The target was the membrane-bound lysozyme inhibitor of c-type lysozyme from Hyphomicrobiales, and the binder was a nanobody of 116 residues. The site combined a largely hydrophobic stretch of β-strands with neighbouring loops bearing both nonpolar and charged side chains. Every structure and every effect on binding described here was computed, not measured.

Target sequence: MSFRLLSRLSTAVSLLLLPAIAEAKLARCFTTSDGYYDCDFRATDKDGSFEISAKRKPRYILVMEEPGLASAFVNLGTDRNVSLPGKFKRNKQDLACWFNDESRTRICAW

Starting nanobody: QVQLQESGGGLVQAGGSLRLSCAASGNIGSDYLVGWYRQAPGKEREFVAGIYRGSTDYADSVKGRFTISRDNAKNTVYLQMNSLKPEDTAVYYCAAFDVLTLKRYWGQGTQVTVSS

This is the structural model for those sequences.
């Protein structure tokens, strides 16, 4: 009986191994206004949401509403994210790219 | 295309005040996020204050001392800087970000020097 209690405690220890904070990775970014630049890419959830950032560039946050459809936000160095109008759809010809039909803007991260 | 011109910088003693102005050449509408940034020698440019559709935001280092405001009729954004400290010494830049096009425009900067 005491051995089964120890195995249950081992299972509880596995719950203490929470996922580490996602690390930023080097990527190549594109935005309509800034063109191509080297950036940091960070996944923010399991559904494909992400952030991109670079020195002296806006930080962009794409939050998946459903596969291939995202809401986007910009952060310009504050505690607040500002919502971008419209939705970003994943480009079927280049899965790294997201296009906003309303604003005619593009955000890519390779 | 938008052009931005900062003015109102200068030399001031600690505890003093300055008002910076950022005049825009093109109409900057409600879709522009306008902000002030500063860069001290040997440091990276940092956010100071921003205004977007009446909402304001401030860096912690300036809260309660600096106030951002916007006069749409004059197409101008202001930074009122009170209780100035030597650590506020920097070149201050105005920036306007168009949330529709993702384009950001920068001014040339204005020097603020706070002597102790």
């Amino acid at each position: 009986m005491s051995f089964r209690l120890l195995s249950r405690l081992s299972t509880a220890v596995s719950l203490l191994l929470l996922p580490a904070i996602a690390e930023a990775k080097l990527a190549r970014c594109f935005t309509t206004s800034d063109g191509y630049y080297d950036c940091d890419f960070r996944a923010t959830d399991k559904d494909g949401s992400f952030e991109i950032s670079a020195k002296r560039k806006p930080r962009y946050i794409l939050v998946m509403e459903e596969p291939g459809l995202a809401s986007a936000f910009v952060n310009l160095g504050t505690d607040r994210n500002v919502s971008l109008p419209g939705k970003f759809k994943r480009n079927k010809q280049d899965l790294a790219c997201w296009f906003n039909d309303e604003s005619r803007t593009r955000i890519c991260a390779w | 295309q938008v052009q931005l011109q900062e003015s109102g910088g200068g030399l001031v003693q600690a505890g003093g005040s300055l008002r910076l102005s950022c005049a825009a050449s093109g109409n900057i509408g409600s879709d522009y996020l306008v902000g002030w940034y500063r860069q001290a020698p040997g440091k990276e440019r940092e956010f100071v204050a921003g205004i977007y559709r009446g909402s304001t935001d401030y860096a912690d280092s300036v809260k309660g001392r600096f106030t951002i405001s916007r006069d749409n009729a004059k197409n101008t954004v202001y930074l009122q800087m009170n209780s100035l400290k030597p650590e506020d010494t920097a070149v201050y830049y105005c920036a306007a970000f168009d949330v529709l096009t993702l384009k950001r425009y920068w001014g040339q900067g204005t020097q603020v020097t706070v002597s102790s």

Numbering is sequential along each chain and follows no antibody scheme. In the starting model, the binder's CDR3 lay across target Pro58, Tyr60, Val74, Leu84 and Pro85, while CDR1 and CDR2 met the loop from target Leu76 to Val82. In the binder's framework, Tyr37 hydrogen-bonded to the backbone of target Leu76, and Glu44 formed a salt bridge with target Lys55. This design was the initial running best, and all edits were to the binder.

The first candidate combined Leu33→Lys, Asp57→Trp and Thr101→Ile. Leu33 in CDR1 had rested on target Leu76 and Val82, Asp57 in CDR2 had hydrogen-bonded to target Thr78, and Thr101 in CDR3 had grazed target Ser33 and Thr105. Predicted affinity fell sharply, and the binder could not be placed reliably. A charge against hydrophobic side chains was a plausible cause, though the other edits may have contributed.

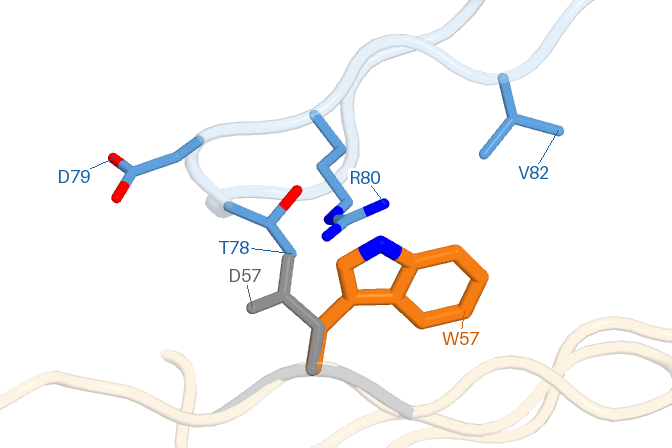
Asp57→Trp, laid onto the earlier design's pose near target Thr78, Asp79 and Arg80, with the old side chain gray, the new one orange and target residues blue. In every panel, a dashed line is a polar contact in that particular model; the discussion ignores those that don't recur across predictions.

Next came Asp31→Asn, Val99→Ile and Leu100→Ile. Asp31 in CDR1 had made no lasting contact, while both CDR3 residues had leaned on target Pro85. The candidate outperformed the start in silico and became the running best. Asn31 stayed uninvolved, Ile99 reached target Leu84 as well as Pro85, and Ile100 shifted to target Ser103. An unfavourable approach of binder Asp60 to target Asp79 also disappeared. The extra carbon at 99 may have improved hydrophobic coverage, but its share was not isolated.

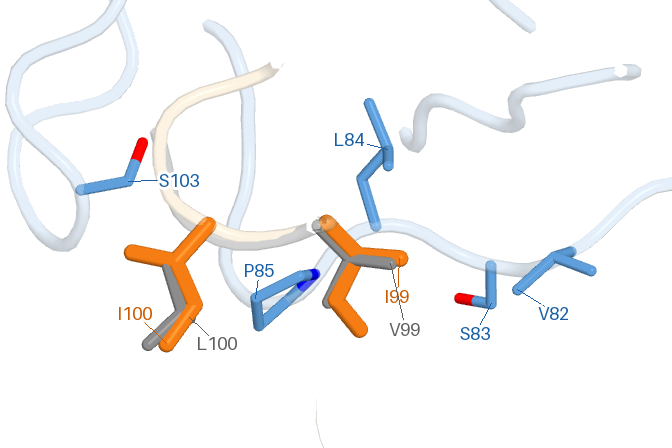
Val99→Ile and Leu100→Ile beside target Leu84, Pro85 and Ser103.

Arg104→Leu changed a CDR3 residue that had only brushed target Arg56, Lys57, Pro58 and Leu76. The edit was predicted to stabilize the complex and was carried forward. Leu104 settled against target Pro58, although binder Asp57 lost its packing against target Arg80. Leucine probably suited the nonpolar proline ring, and the swap also removed a positive charge from beside a basic loop.

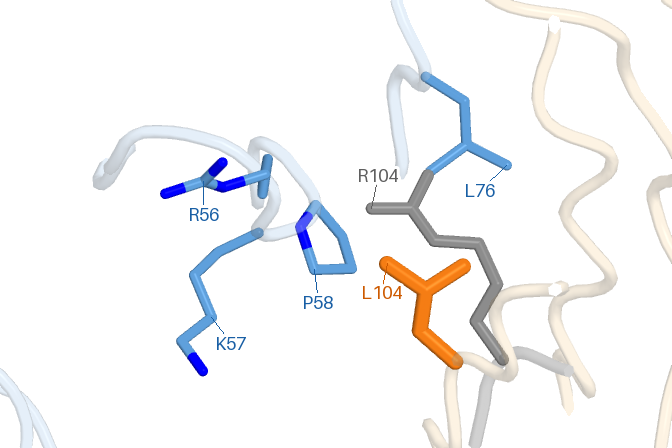
Arg104→Leu with target Arg56, Lys57, Pro58 and Leu76.

Ser55→Phe, Asp57→Met and Leu102→Met were tried together. In CDR2, Ser55 had skimmed target Arg80, while Asp57 had formed a salt bridge with it and touched target Thr78. Leu102 in CDR3 had sat among target Tyr60, Leu84, Thr105 and Ile107, its backbone hydrogen-bonded to target Ser33. Predicted affinity was essentially unchanged, so the running best stood. Met102 kept those partners, adding target Thr31 and a backbone hydrogen bond to target Tyr60. Met57 lay against target Thr78 and Arg80, Phe55 hardly engaged, and binder Ile100 lost a contact with target Pro85. A flexible hydrophobic residue seemed acceptable at 102.

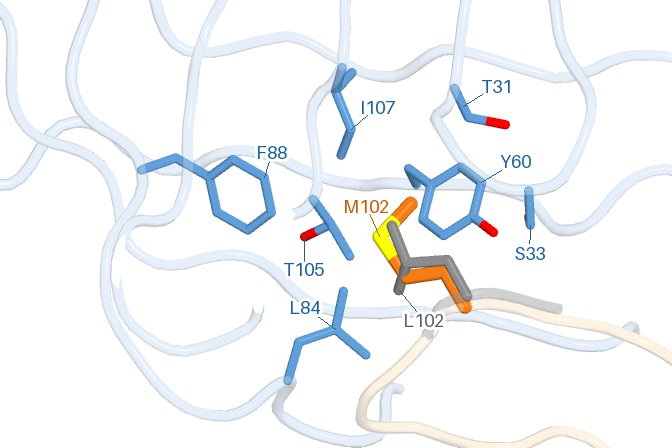
Leu102→Met among target Thr31, Ser33, Tyr60, Leu84, Thr105 and Ile107.

Another candidate carried Ser55→Tyr, Ile99→Met and Leu104→Ile. Ser55 had been at the fringe of target Arg80, Ile99 on target Leu84 and Pro85, and Leu104 on target Pro58. The set was expected to hurt binding greatly and was dropped. Tyr55 found no steady partner, Met99 traded target Pro85 for Val74 and Val82, and Ile104 left target Pro58, merely grazing Leu76. The salt bridge from binder Glu44 to target Lys55 also went. Both CDR3 replacements were still hydrophobic, which suggested that shape mattered too.

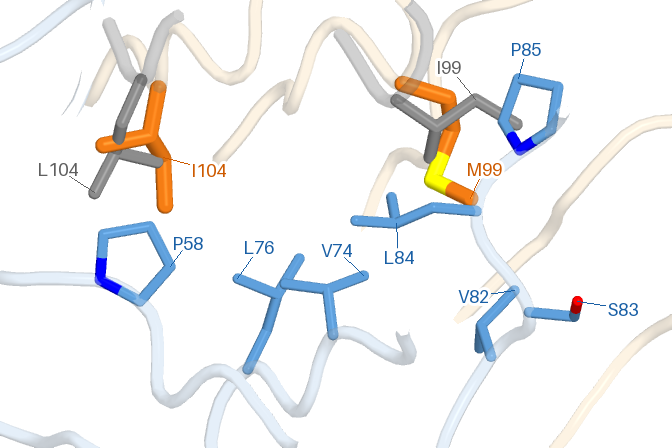
Ile99→Met and Leu104→Ile with target Pro58, Val74, Leu76, Val82, Leu84 and Pro85.

Leu33→Ile, Asp57→Asn and Lys103→Gly followed. Leu33 had covered target Leu76 and Val82, Asp57 had engaged target Thr78 and Arg80, and Lys103 in CDR3 had lain against target Ser33. Predicted affinity rose, and all three edits entered the running best. Ile33 kept the same partners, Asn57 rested on target Arg80 without a salt bridge, and binder Ser55 gained a hydrogen bond to that arginine. Gly103 scarcely reached target Ser33, binder Leu102 lost its backbone bond there, and binder Phe47 left target Gly77. With such mixed changes, the contacts did not clearly explain the gain.

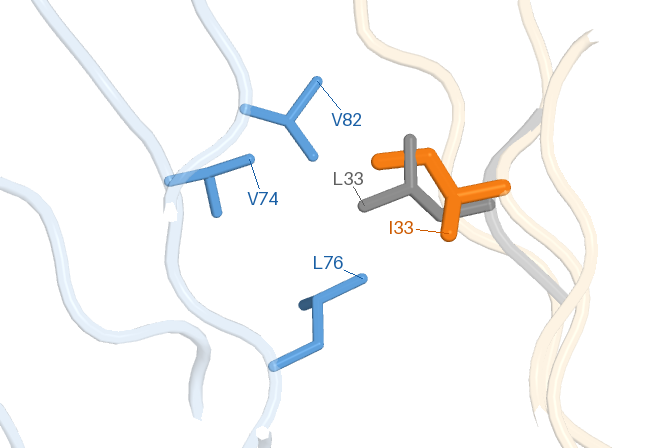
Leu33→Ile facing target Val74, Leu76 and Val82.

The next candidate joined Ile33→Phe, Phe97→Ala and Leu104→Ile. Phe97 in CDR3 had spanned target Pro58, Tyr60, Val74 and Leu76, with Ile33 on target Leu76 and Val82 and Leu104 on target Pro58. It underperformed severely in silico and gave no dependable binding geometry. Removing the ring could have left a hollow in the interface, though the accompanying edits prevented a firm assignment.

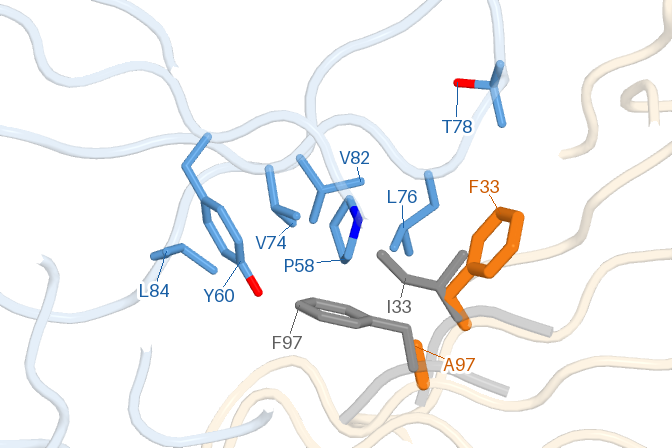
Phe97→Ala and Ile33→Phe with target Pro58, Tyr60, Val74, Leu76 and Val82.

Phe97→Leu alone replaced the same ring over target Pro58, Tyr60, Val74 and Leu76. Predicted affinity fell, and phenylalanine stayed. Leu97 held on to target Val74 and Leu76 but no longer reached Pro58 or Tyr60. Leucine apparently supplied suitable chemistry without the breadth to bridge the whole patch.

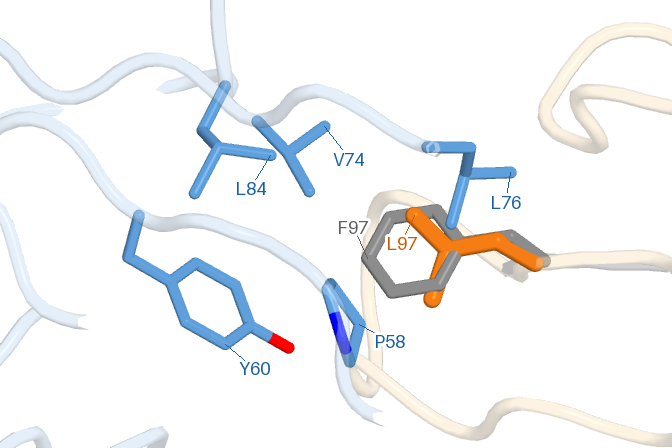
Phe97→Leu over target Pro58, Tyr60, Val74 and Leu76.

Leu102→Ser altered the residue nestled among target Tyr60, Leu84, Thr105 and Ile107. This was predicted to destabilize the complex substantially. Ser102 made a backbone hydrogen bond to target Ser33 but packed only against Tyr60. Binder Phe97 also shifted from target Tyr60 to Leu84, and binder Ile99 lost target Pro85. A small polar residue probably left this pocket underfilled, at a cost the hydrogen bond could not repay.

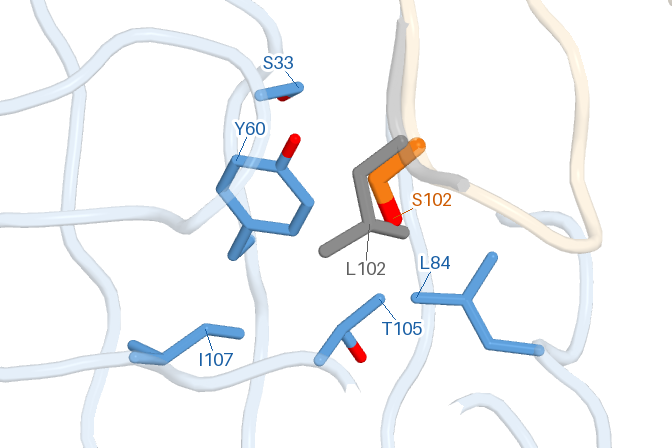
Leu102→Ser amid target Ser33, Tyr60, Leu84, Thr105 and Ile107.

Asn57→Asp, Ile99→Thr and Leu102→Gln came as a set. Asn57 had touched target Arg80, Ile99 had covered target Leu84 and Pro85, and Leu102 had filled its pocket. Predicted affinity dropped steeply. Asp57 regained the salt bridge to target Arg80 but sat near the like-charged target Asp79. Thr99 kept only target Leu84, while Gln102 hydrogen-bonded to target Thr105 and, through its backbone, Ser33, but lost Ile107. The new polar bonds likely failed to offset the lost hydrophobic contact and the cost of stripping water from polar groups.

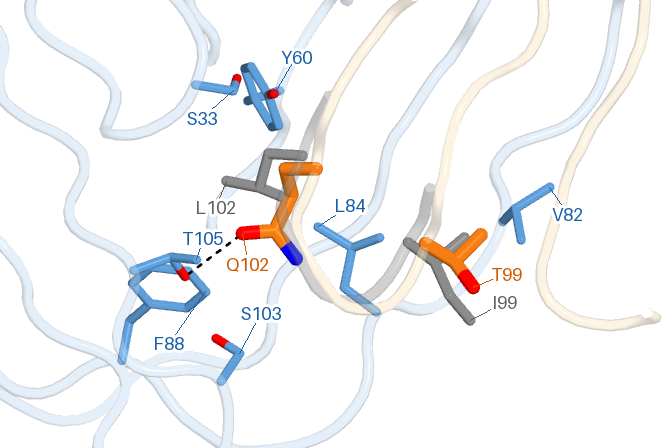
Leu102→Gln and Ile99→Thr with target Ser33, Tyr60, Leu84 and Thr105.

Phe97→Val, on its own, put a β-branched residue where the ring had met target Pro58, Tyr60, Val74 and Leu76. It was expected to hurt binding severely, and no trustworthy model of the complex emerged. Set beside the milder loss with leucine, this suggested that the penalty grew as the side chain's reach shrank.

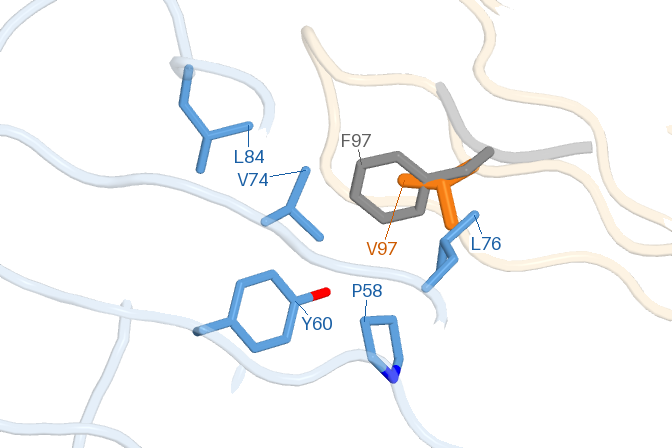
Phe97→Val with target Pro58, Tyr60, Val74 and Leu76.

A further candidate combined Ile33→Phe, Phe97→Val and Thr101→Asp. Ile33 and Phe97 had shared target Leu76 among their partners, while Thr101 had lightly touched target Ser33 and Thr105. It underperformed the running best by a wide margin in silico, again without a settled placement. Valine at 97 had been enough for such a loss, so little could be learned about the other edits except that they did not rescue it.

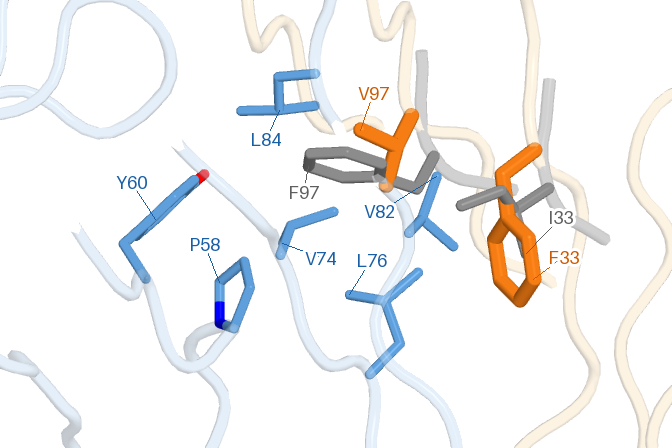
Phe97→Val and Ile33→Phe near target Pro58, Tyr60, Val74, Leu76 and Val82.

Phe97→Trp, Ile100→Leu and Leu104→Tyr were then made together. Phe97 had stretched from target Pro58 across the strand surface, Ile100 had rested on target Pro85, and Leu104 on target Pro58. The combination was predicted to destabilize the complex strongly. Trp97 kept target Tyr60, Val74 and Leu76 but exchanged Pro58 for Leu84. Leu100 stayed on target Pro85, and Tyr104 touched target Pro58 and hydrogen-bonded to Asp34. Contacts remained plentiful and did not explain the loss, though the larger rings may have fitted poorly.

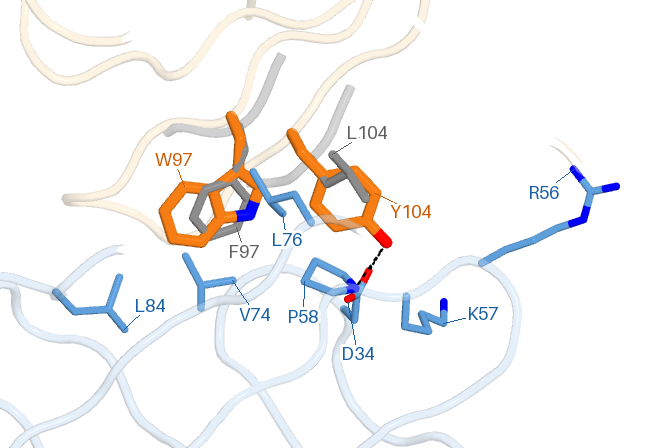
Phe97→Trp and Leu104→Tyr with target Asp34, Pro58, Val74, Leu76 and Leu84.

Ile100→Arg placed a charge where isoleucine had leaned on target Pro85. Predicted affinity held about level, and the edit was not kept. Arg100 only skirted target Ser103 and Thr105, while the backbone of binder Gly103 gained a hydrogen bond to target Ser33. Position 100 probably lay at the rim, where a charge could remain in water.

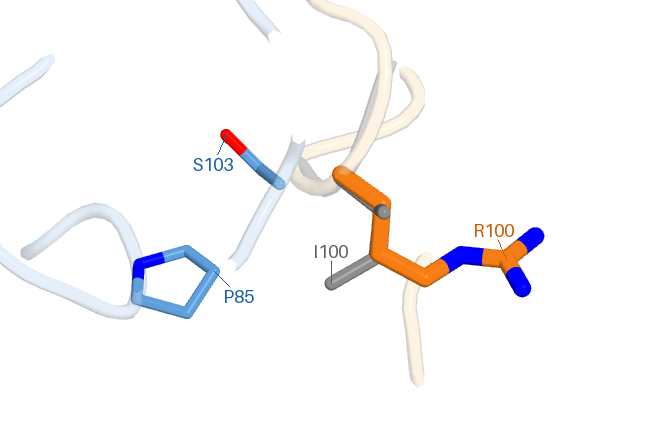
Ile100→Arg beside target Pro85 and Ser103.

Ser55→Ala removed the hydroxyl from a residue that had hydrogen-bonded to target Arg80. The candidate roughly matched the running best in silico, and serine was retained. Ala55 had no persistent contact, so the bond had apparently been worth little, as is common where water can substitute.

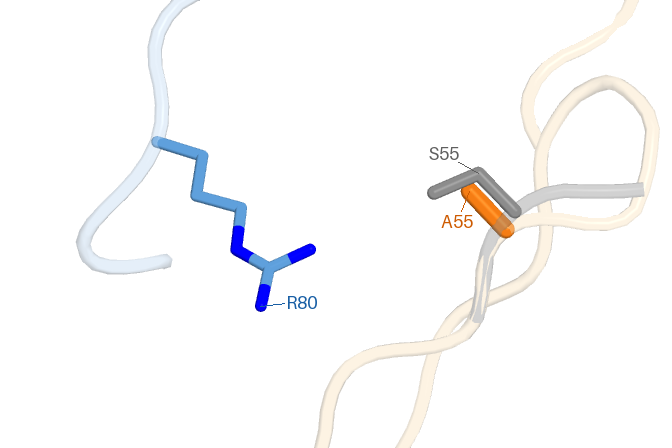
Ser55→Ala next to target Arg80.

Ser55→Gly, Thr56→Leu and Asn57→Arg rewrote the CDR2 stretch around target Arg80, which Ser55 and the Thr56 backbone had hydrogen-bonded and Asn57 had lain against. The edits were expected neither to help nor to hurt appreciably and were not adopted. Gly55 and Leu56 disengaged, while Arg57 lay alongside target Arg80 despite their like charges. These polar contacts seemed to contribute little overall.

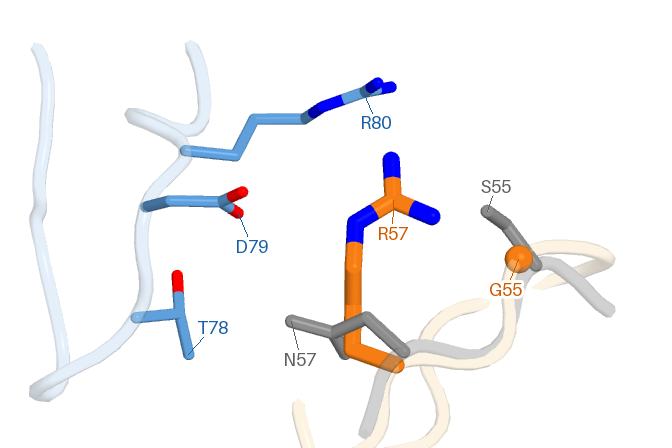
Asn57→Arg and Ser55→Gly by target Thr78, Asp79 and Arg80.

Tyr52→Leu, Ile100→Pro and Leu102→Phe made up another candidate. Tyr52 in CDR2 had touched target Val82, Ile100 target Pro85, and Leu102 the pocket beside target Tyr60. Predicted affinity fell a long way. Leu52 lost contact and Pro100 just grazed target Ser103. Phe102 gained target Phe88, Ser103 and backbone hydrogen bonds to Ser33 and Tyr60, but lost Ile107. Binder Phe97 also left target Tyr60, and binder Ile99 left target Leu84. The rigid ring or the proline may have distorted CDR3, and losing the tyrosine could have added to the cost.

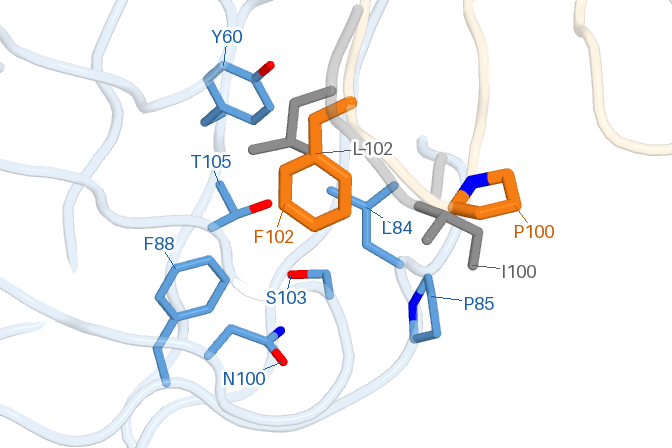
Leu102→Phe and Ile100→Pro with target Tyr60, Leu84, Pro85, Phe88, Ser103 and Thr105.

Tyr52→His, Phe97→Leu and Ile99→Glu were also combined. Tyr52 had met target Val82, Phe97 the patch around target Val74, and Ile99 target Leu84 and Pro85. The candidate underperformed heavily in silico, with no convincing docked arrangement. Leucine at 97 had already been unfavourable alone, and a carboxylate facing nonpolar residues plausibly deepened the loss.

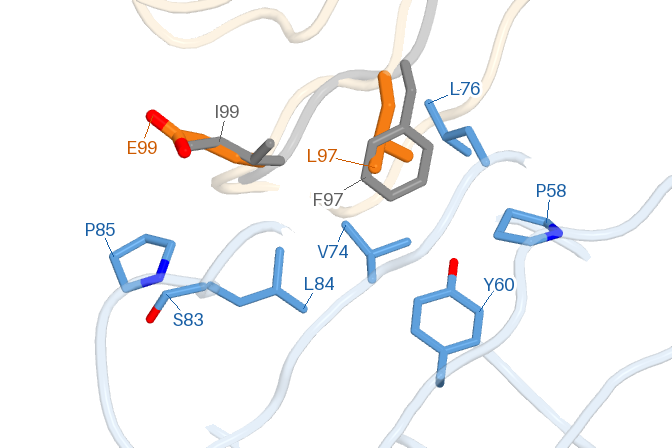
Phe97→Leu and Ile99→Glu with target Pro58, Tyr60, Val74, Leu76, Leu84 and Pro85.

The best design overall carried Asp31→Asn, Leu33→Ile, Asp57→Asn, Val99→Ile, Leu100→Ile, Lys103→Gly and Arg104→Leu. It far outperformed the start in silico, and its interface was modelled with confidence.

Final nanobody: QVQLQESGGGLVQAGGSLRLSCAASGNIGSNYIVGWYRQAPGKEREFVAGIYRGSTNYADSVKGRFTISRDNAKNTVYLQMNSLKPEDTAVYYCAAFDIITLGLYWGQGTQVTVSS

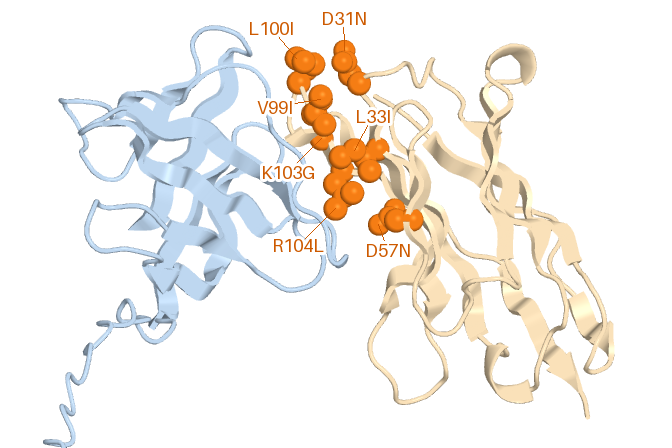
The whole final complex, with the target pale blue, the binder pale orange and side chains that differ from the start as orange spheres.

Against this target, the predictions favoured a closely fitted hydrophobic CDR3. The clearest preferences were phenylalanine at binder position 97, spanning target Pro58, Tyr60, Val74 and Leu76, and leucine, or perhaps methionine, at 102, among target Tyr60, Leu84, Thr105 and Ile107. Leucine was preferred to arginine at 104, against target Pro58. Isoleucine at 99, on target Leu84 and Pro85, and at 33, on target Leu76 and Val82, had support only from combined edits. The framework contacts of binder Tyr37 and Glu44 were present in the final model but never tested directly, while binder positions 55 to 57 and 100 tolerated varied residues.

The predictions argued against shrinking binder residue 97 or making 102 small and polar. Less certainly, they disfavoured charges at 33 and 99, isoleucine at 104, and bulkier aromatics at 97, 102 or 104. Added hydrogen bonds did not restore predicted affinity in designs that had given up the central hydrophobic fit.